User: The target is a DUF1874 domain-containing protein.

Target sequence: MTRKSDLPLLLLDNSSVMTAMNQGEYKCTNLSFEEARSILELYGDDVICGFTNPAIESIIFEHLGISSRHYPYKSIRNMRPNQDAIVFKLYVTPSETQPIIEVEGVEAKKIQNVYVYCQFVNRKPEA

Starting minibinder: SVLFSLEIGRIRIDFKDGRGEATIRVFKGASQLEKFRAMNAVQPPPERVEVSEEELEEYQEFYRFLMEELENR

The two are predicted to dock like this:
């Protein structure tokens, strides 16, 4: 996989993607967490965090295995032509109780389920 | 190869294949609500994540605030 953009990768959430997607044409592709991590590795430090809620970073980075990384935060008002972004959209379902059977009969622990949709977005260069 | 298209106000979405690739065209004047609906229409299958109640509570408060702001515009 090779990086095809000279612009920093944007990390966006449900809210910031709406402010970032102004008039233009965008290519959108589904991602797994593994694919998202590969793209993050490809960009190295050239990443800008556009999350509107720090809890999103906590949830996402823990599951991507990058909790030790720190990216600069910016309020993203536009994606530039040929700029890449990863969009993490978080949705909550009704809570479920799930026992965690890892330590000798530990009681059922209340666990909330969050469904995360992960997408790669590129704003196409203008014609 | 566009398999099908969807129009949401000033946004057009062309779905290219069954692997979740789409082209989203945002025309001048598209509202934030239209963009929200467009991004939901191209959603992939989700990844399931278990979170602490504290992390979730912080996210839910923000999400509720955001949705209220969008509805009032």
């Amino acid at each position: 996989m090779t990086r095809k953009s000279d612009l920093p990768l944007l990390l966006l959430d449900n809210s910031s993607v709406m402010t970032a997607m102004n008039q233009g044409e965008y290519k959108c592709t589904n991602l797994s967490f593994e694919e998202a991590r590969s793209i993050l590795e490809l960009y190295g430090d050239d990443v800008i965090c556009g999350f509107t809620n720090p809890a999103i970073e906590s949830i996402i980075f823990e599951h991507l295995g990058i909790s030790s990384r720190h990216y600069p935060y910016k309020s993203i008002r536009n994606m530039r032509p040929n700029q890449d972004a990863i969009v993490f959209k978080l949705y909550v379902t009704p809570s479920e109780t799930q026992p965690i059977i890892e330590v000798e009969g530990v009681e059922a622990k209340k666990i909330q389920n969050v469904y995360v949709y992960c997408q790669f977005v590129n704003r196409k260069p203008e014609a | 190869s566009v398999l099908f298209s969807l129009e949401i106000g000033r946004i057009r979405i062309d779905f290219k294949d069954g692997r979740g690739e789409a082209t989203i065209r945002v025309f001048k004047g598209a509202s934030q609500l239209e963009k929200f609906r467009a991004m939901n229409a191209v959603q992939p299958p989700p990844e399931r994540v278990e979170v602490s109640e504290e992390e979730l509570e912080e996210y839910q408060e923000f999400y509720r605030f955001l949705m209220e702001e969008l509805e009032n515009r």

Expert: All structures and changes in binding described here are predictions, not measurements.

User: What does K28P+Y63E do to the binder?

Expert: It is expected to enhance affinity and becomes the parent sequence. Tyr63 only grazes target Asn14, whereas Glu63 hydrogen-bonds to it, and Pro28 sits closer against target Gln23 than lysine does. Binder Asn40 loses its hydrogen bond to target Tyr91. A carboxylate plausibly suits the Asn14 amide, but either substitution could be responsible.

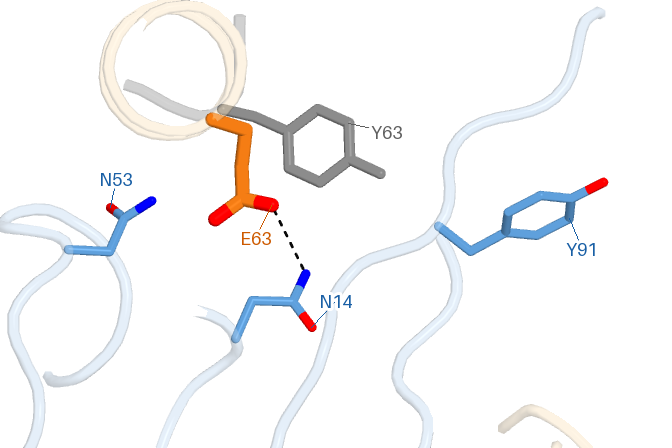
Y63E is shown near target Asn14, Asn53 and Tyr91, with the old side chain gray, the new orange and target residues blue. Each close-up shows one of several predicted models, with close polar atoms joined by dashes; only those that persist from model to model count as bonds in the text.

User: What about V26Y+K35Y+Q43F?

Expert: This mutant ranks far worse. In the parent sequence, Val26 pairs with a target strand at Gly24, Lys35 hydrogen-bonds to the backbone of target Met18 and Met21, and Gln43 rests on target Tyr117. The aromatic replacements may be too bulky, but the mutant cannot be placed reliably, so its contacts are unknown.

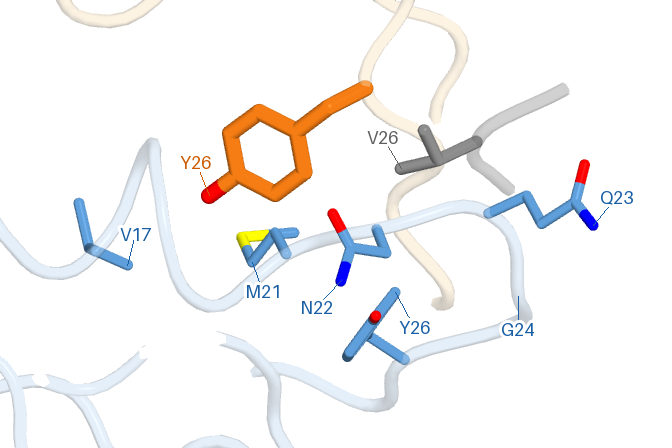
V26Y is overlaid on the parent's pose near target Asn22, Gln23 and Tyr26.

User: And P45E+F62Y?

Expert: Predicted affinity is about unchanged, so the parent sequence stays. Tyr62 keeps phenylalanine's contact with the target's Thr52–Pro54 loop and adds a hydrogen bond to Thr52, while Glu45 gives up proline's packing against target Asn30. The effects may cancel.

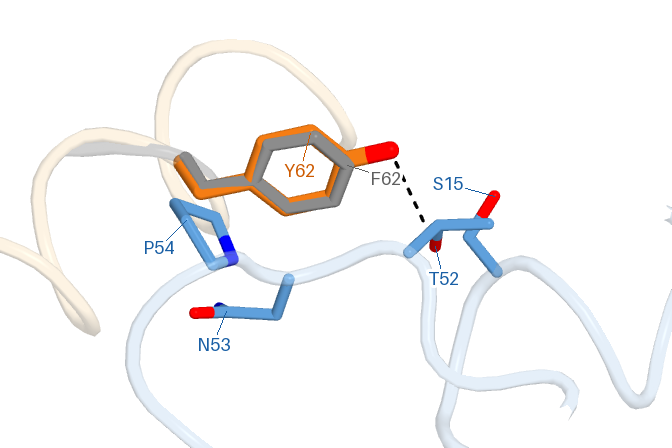
F62Y is shown with target Ser15, Thr52, Asn53 and Pro54.

User: How does E21N+V26Y fare?

Expert: It is expected to be a weaker binder. Asn21 trades a salt bridge with target Lys27 for a hydrogen bond to the target's Asn30 backbone. Tyr26 keeps the strand pairing and reaches target Met21, but binder Ile24 and Lys35 lose contact with that methionine, suggesting crowding.

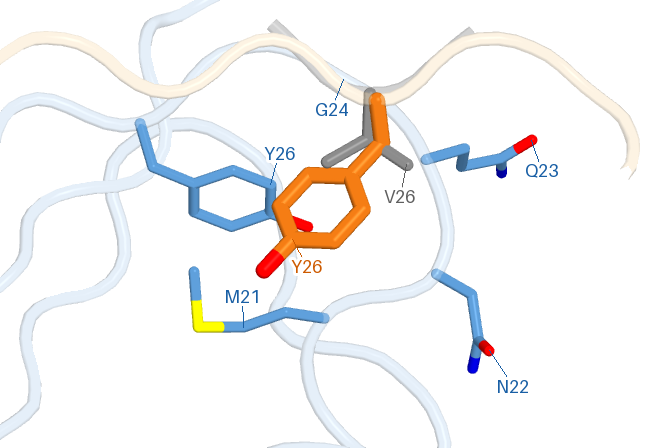
V26Y is shown with target Met21, Asn22, Gln23 and Tyr26.

User: What happens with P46G+F62Y?

Expert: It ranks better and becomes the parent sequence. Tyr62 again hydrogen-bonds to target Thr52, while Gly46 largely gives up proline's contacts with target Tyr115 and Tyr117. Since F62Y brings no gain alongside P45E, its partner seems to matter; glycine may let the loop relax.

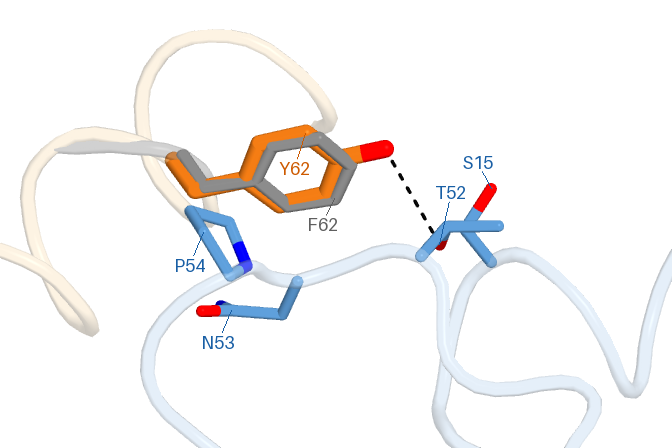
F62Y appears beside target Ser15, Thr52, Asn53 and Pro54.

User: And M39K+Q43L?

Expert: The pair is expected to reduce affinity sharply. Leu43 lies against target Tyr117 just as glutamine does, but Lys39 loses methionine's packing with target Val17 and Met21. A charge probably suits that hydrophobic patch poorly.

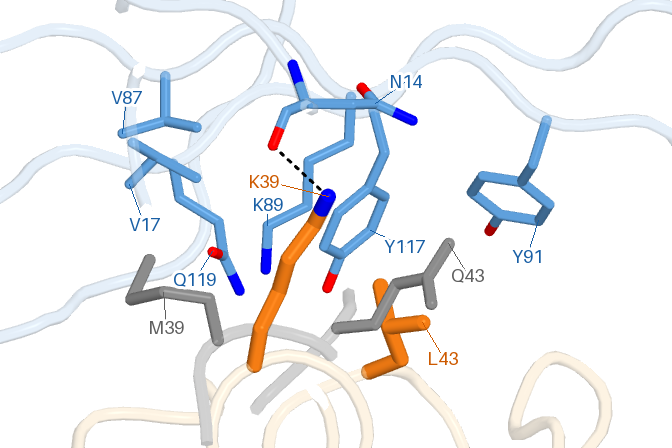
M39K+Q43L is shown with target Val17, Lys89 and Tyr117.

User: What about Q32Y+Q43M+E63Q?

Expert: It ranks about the same and is not kept. Tyr32 preserves the contact with target Met18, Met43 adds one with target Tyr91, and Gln63 loses the hydrogen bond to target Asn14. Gains and losses may balance.

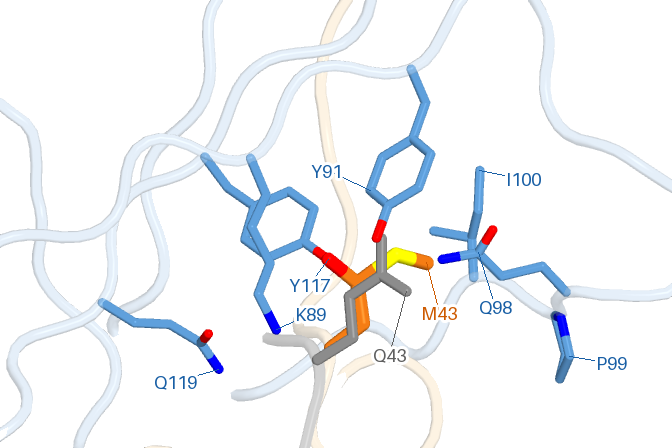
Q43M is shown with target Lys89, Tyr91 and Tyr117.

User: How does Q43T+E47I compare?

Expert: A much weaker binder is expected. Glu47 lies against target Ser32 and Phe33 and hydrogen-bonds to the Phe33 backbone; isoleucine keeps only the main-chain pairing with target Val116. Thr43 gains a hydrogen bond to target Lys89, but binder Tyr62 and Glu63 lose theirs to target Thr52 and Asn14.

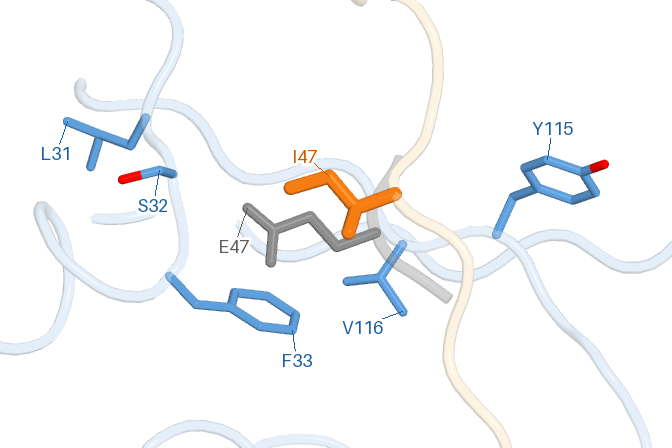
E47I is shown with target Ser32, Phe33 and Val116.

User: And P45A+E47F+E53Q?

Expert: This mutant ranks far worse. Ala45 stays peripheral, and Gln53 gains contact with target Gln112. Phe47 nestles against target Phe33, Val116 and Cys118 but loses the hydrogen bond to Phe33. That residue begins a helix, where exposed backbone amides often favor a carboxylate, so packing may be a poor substitute.

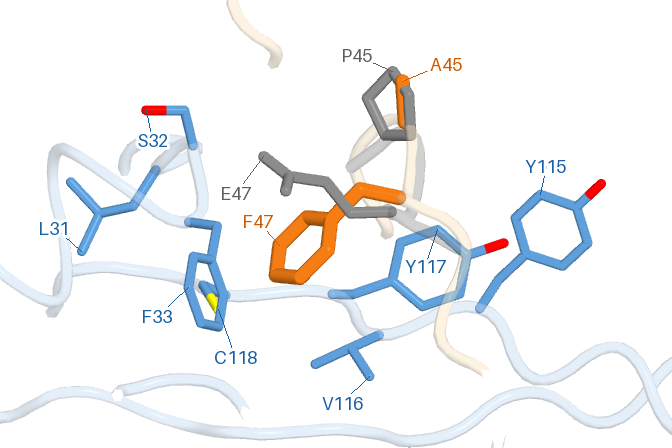
P45A+E47F is shown with target Phe33, Val116, Tyr117 and Cys118.

User: What does Q32E+V42I+P45E do?

Expert: It is expected to be a stronger binder and becomes the parent sequence. Ile42 retains valine's backbone hydrogen bond to target Gln119 and also reaches target Cys28. Glu32 loosens its contact with target Met18, Glu45 only brushes the surface, and binder Glu21 loses its salt bridge. The added hydrophobic contact may help, though it is not tested alone.

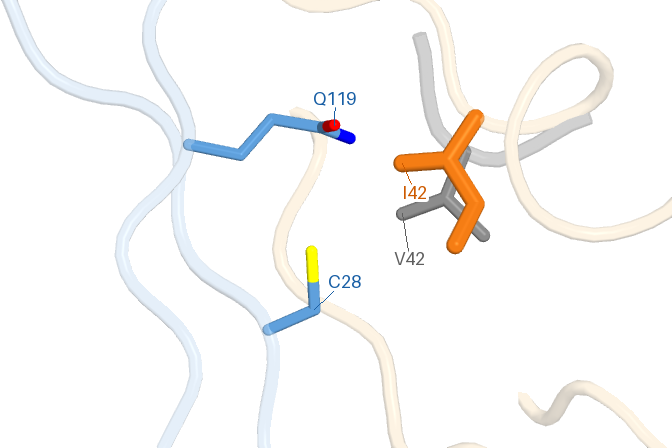
V42I is shown with target Cys28 and Gln119.

User: What about K35Y+V51Y?

Expert: It is expected to reduce affinity greatly. Tyr35 shifts lysine's hydrogen bonding from the backbone of target Met18 and Met21 to that of Met21 and Asn22. Tyr51 reaches target Gln112 but abandons valine's contact with target Ile59. Either site may accommodate a large ring poorly.

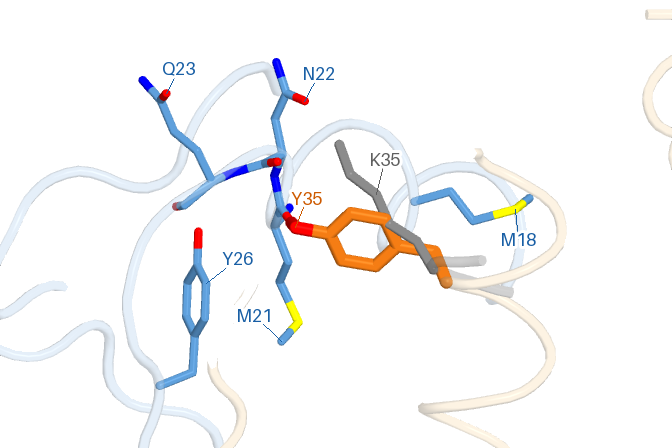
K35Y is shown with target Met18, Met21 and Asn22.

User: And E55W+L70V?

Expert: That ranks worse. Trp55 removes a negative charge near target Glu62 and adds contacts with target Ala55 and Leu90, but sacrifices the hydrogen bond to target Ser58. Val70, like leucine, touches target Met18. Binder Val49 and Glu58 lose packing, so tryptophan may disturb its surroundings.

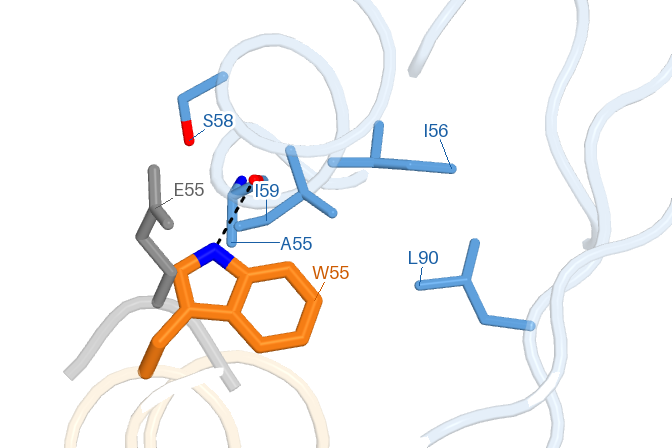
E55W is shown with target Ala55, Ser58, Ile59 and Leu90.

User: How does M39L+E47K fare?

Expert: It is expected to be a far weaker binder. Leu39 preserves methionine's contacts, whereas Lys47 loses the hydrogen bond to the target's Phe33 backbone. Isoleucine and phenylalanine lose it too, which implicates binder Glu47, although each comes with other substitutions.

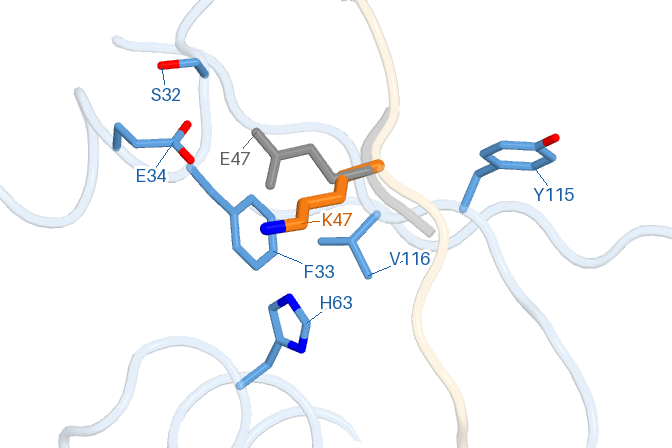
E47K is shown with target Ser32, Phe33 and Val116.

User: What about L6E+K16H+F27Y?

Expert: Expected affinity hardly moves, and the parent sequence stays. Binder positions 6 and 16 have no persistent target contact before or after, and Tyr27 loses only a glancing one with target Gln23.

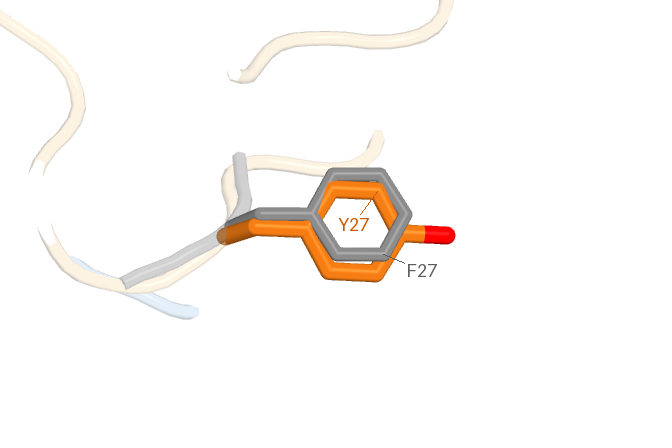
F27Y is shown with no target residue close enough to draw.

User: And L6E+E21R+F27Y+F65R?

Expert: This mutant ranks better and becomes the parent sequence. Arg21 touches target Thr29 less than glutamate does, Tyr27 stays marginal, and binder positions 6 and 65 remain off the interface. Comparison with the previous mutant points toward E21R or F65R, but the contacts do not explain the gain.

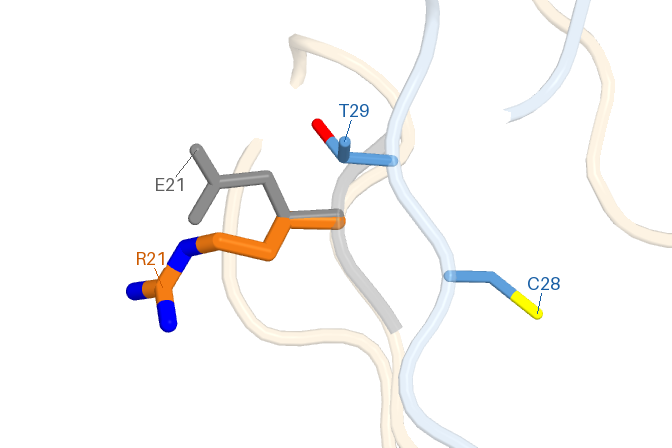
E21R is shown with target Cys28 and Thr29.

User: What happens with I24D+V26S+V51M?

Expert: A large drop in affinity is expected. Ile24 and Val26 pair with the target strand and cover target residues including Met21, Tyr26 and Cys28; aspartate and serine hold no lasting contact, and the binder shifts. Met51 adds contact with target Leu90. The strand probably needs its hydrophobic side chains.

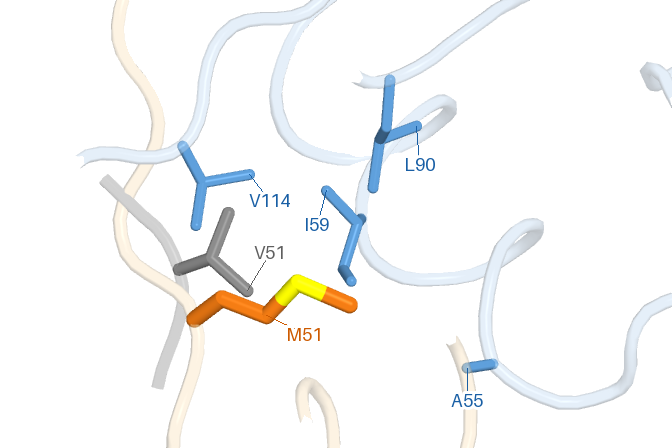
V51M is shown with target Ala55, Ile59, Leu90 and Val114.

User: And T23I+I24D+E55L?

Expert: It ranks far worse. Ile23 loses threonine's contact with target Glu25, Asp24 again disengages, and neighboring strand pairing breaks. Leu55 replaces the hydrogen bond to target Ser58 with packing. The shared I24D suggests that burying a charge here is costly.

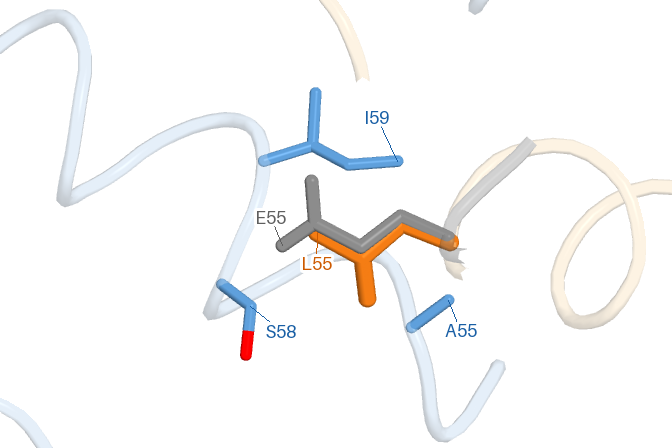
E55L is shown with target Ala55, Ser58 and Ile59.

User: What does G20N+L70F do?

Expert: It is expected to reduce affinity. Asn20 hydrogen-bonds to target Asn30, which glycine only skims. Phe70 still meets target Met18, but binder Leu66 loses that contact and binder Met39 leaves target Val17. The larger ring may disrupt this hydrophobic cluster.

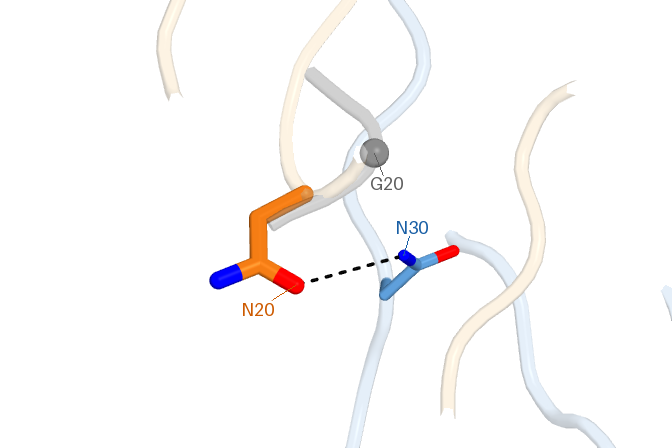
G20N is shown with target Asn30.

User: Which design is best overall?

Expert: The one combining K28P+Y63E, P46G+F62Y, Q32E+V42I+P45E and L6E+E21R+F27Y+F65R. It is expected to be a much stronger binder than the starting design, and its interface is predicted with confidence.

Final sequence: SVLFSEEIGRIRIDFKDGRGRATIRVYPGASELEKFRAMNAIQPEGERVEVSEEELEEYQEYERRLMEELENR

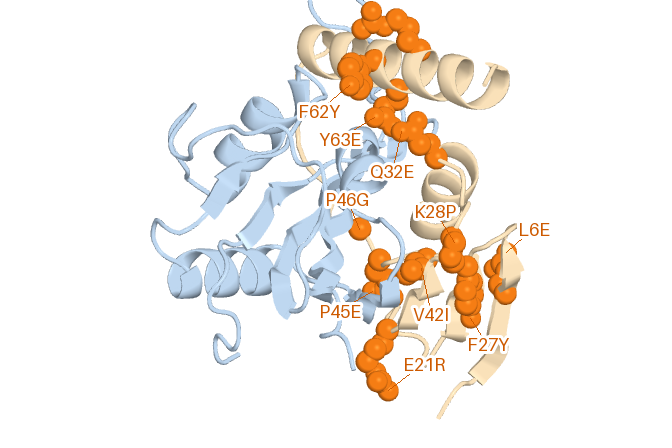
The final complex shows the target in pale blue, the binder in pale orange and side chains that differ from the start as orange spheres.

User: What does this target want from a binder?

Expert: The predictions favor backbone pairing along two target strands, supported by compact hydrophobic side chains. Binder Ala22, Ile24 and Val26 follow target Gly24–Cys28, while binder Glu47 and Val49 pair with target Val116 and Val114, with binder Val51 packed alongside. Binder Phe36, Met39, Leu66 and Leu70 cover the target's nonpolar Val17, Met18 and Met21, and binder Ile42 reaches target Cys28.

Around these, the favored polar groups have specific target partners: Glu47 the Phe33 backbone, Lys35 the Met18 and Met21 backbone, Glu55 Ser58, Tyr62 Thr52 and, apparently less critically, Glu63 Asn14.

Because substitutions come in groups, individual preferences remain inferences. Still, the predictions argue against replacing binder Glu47, putting charge at binder positions 24 or 39, or adding large rings at 26, 35, 51, 55 or 70. New contacts often fail to compensate for the ones they displace.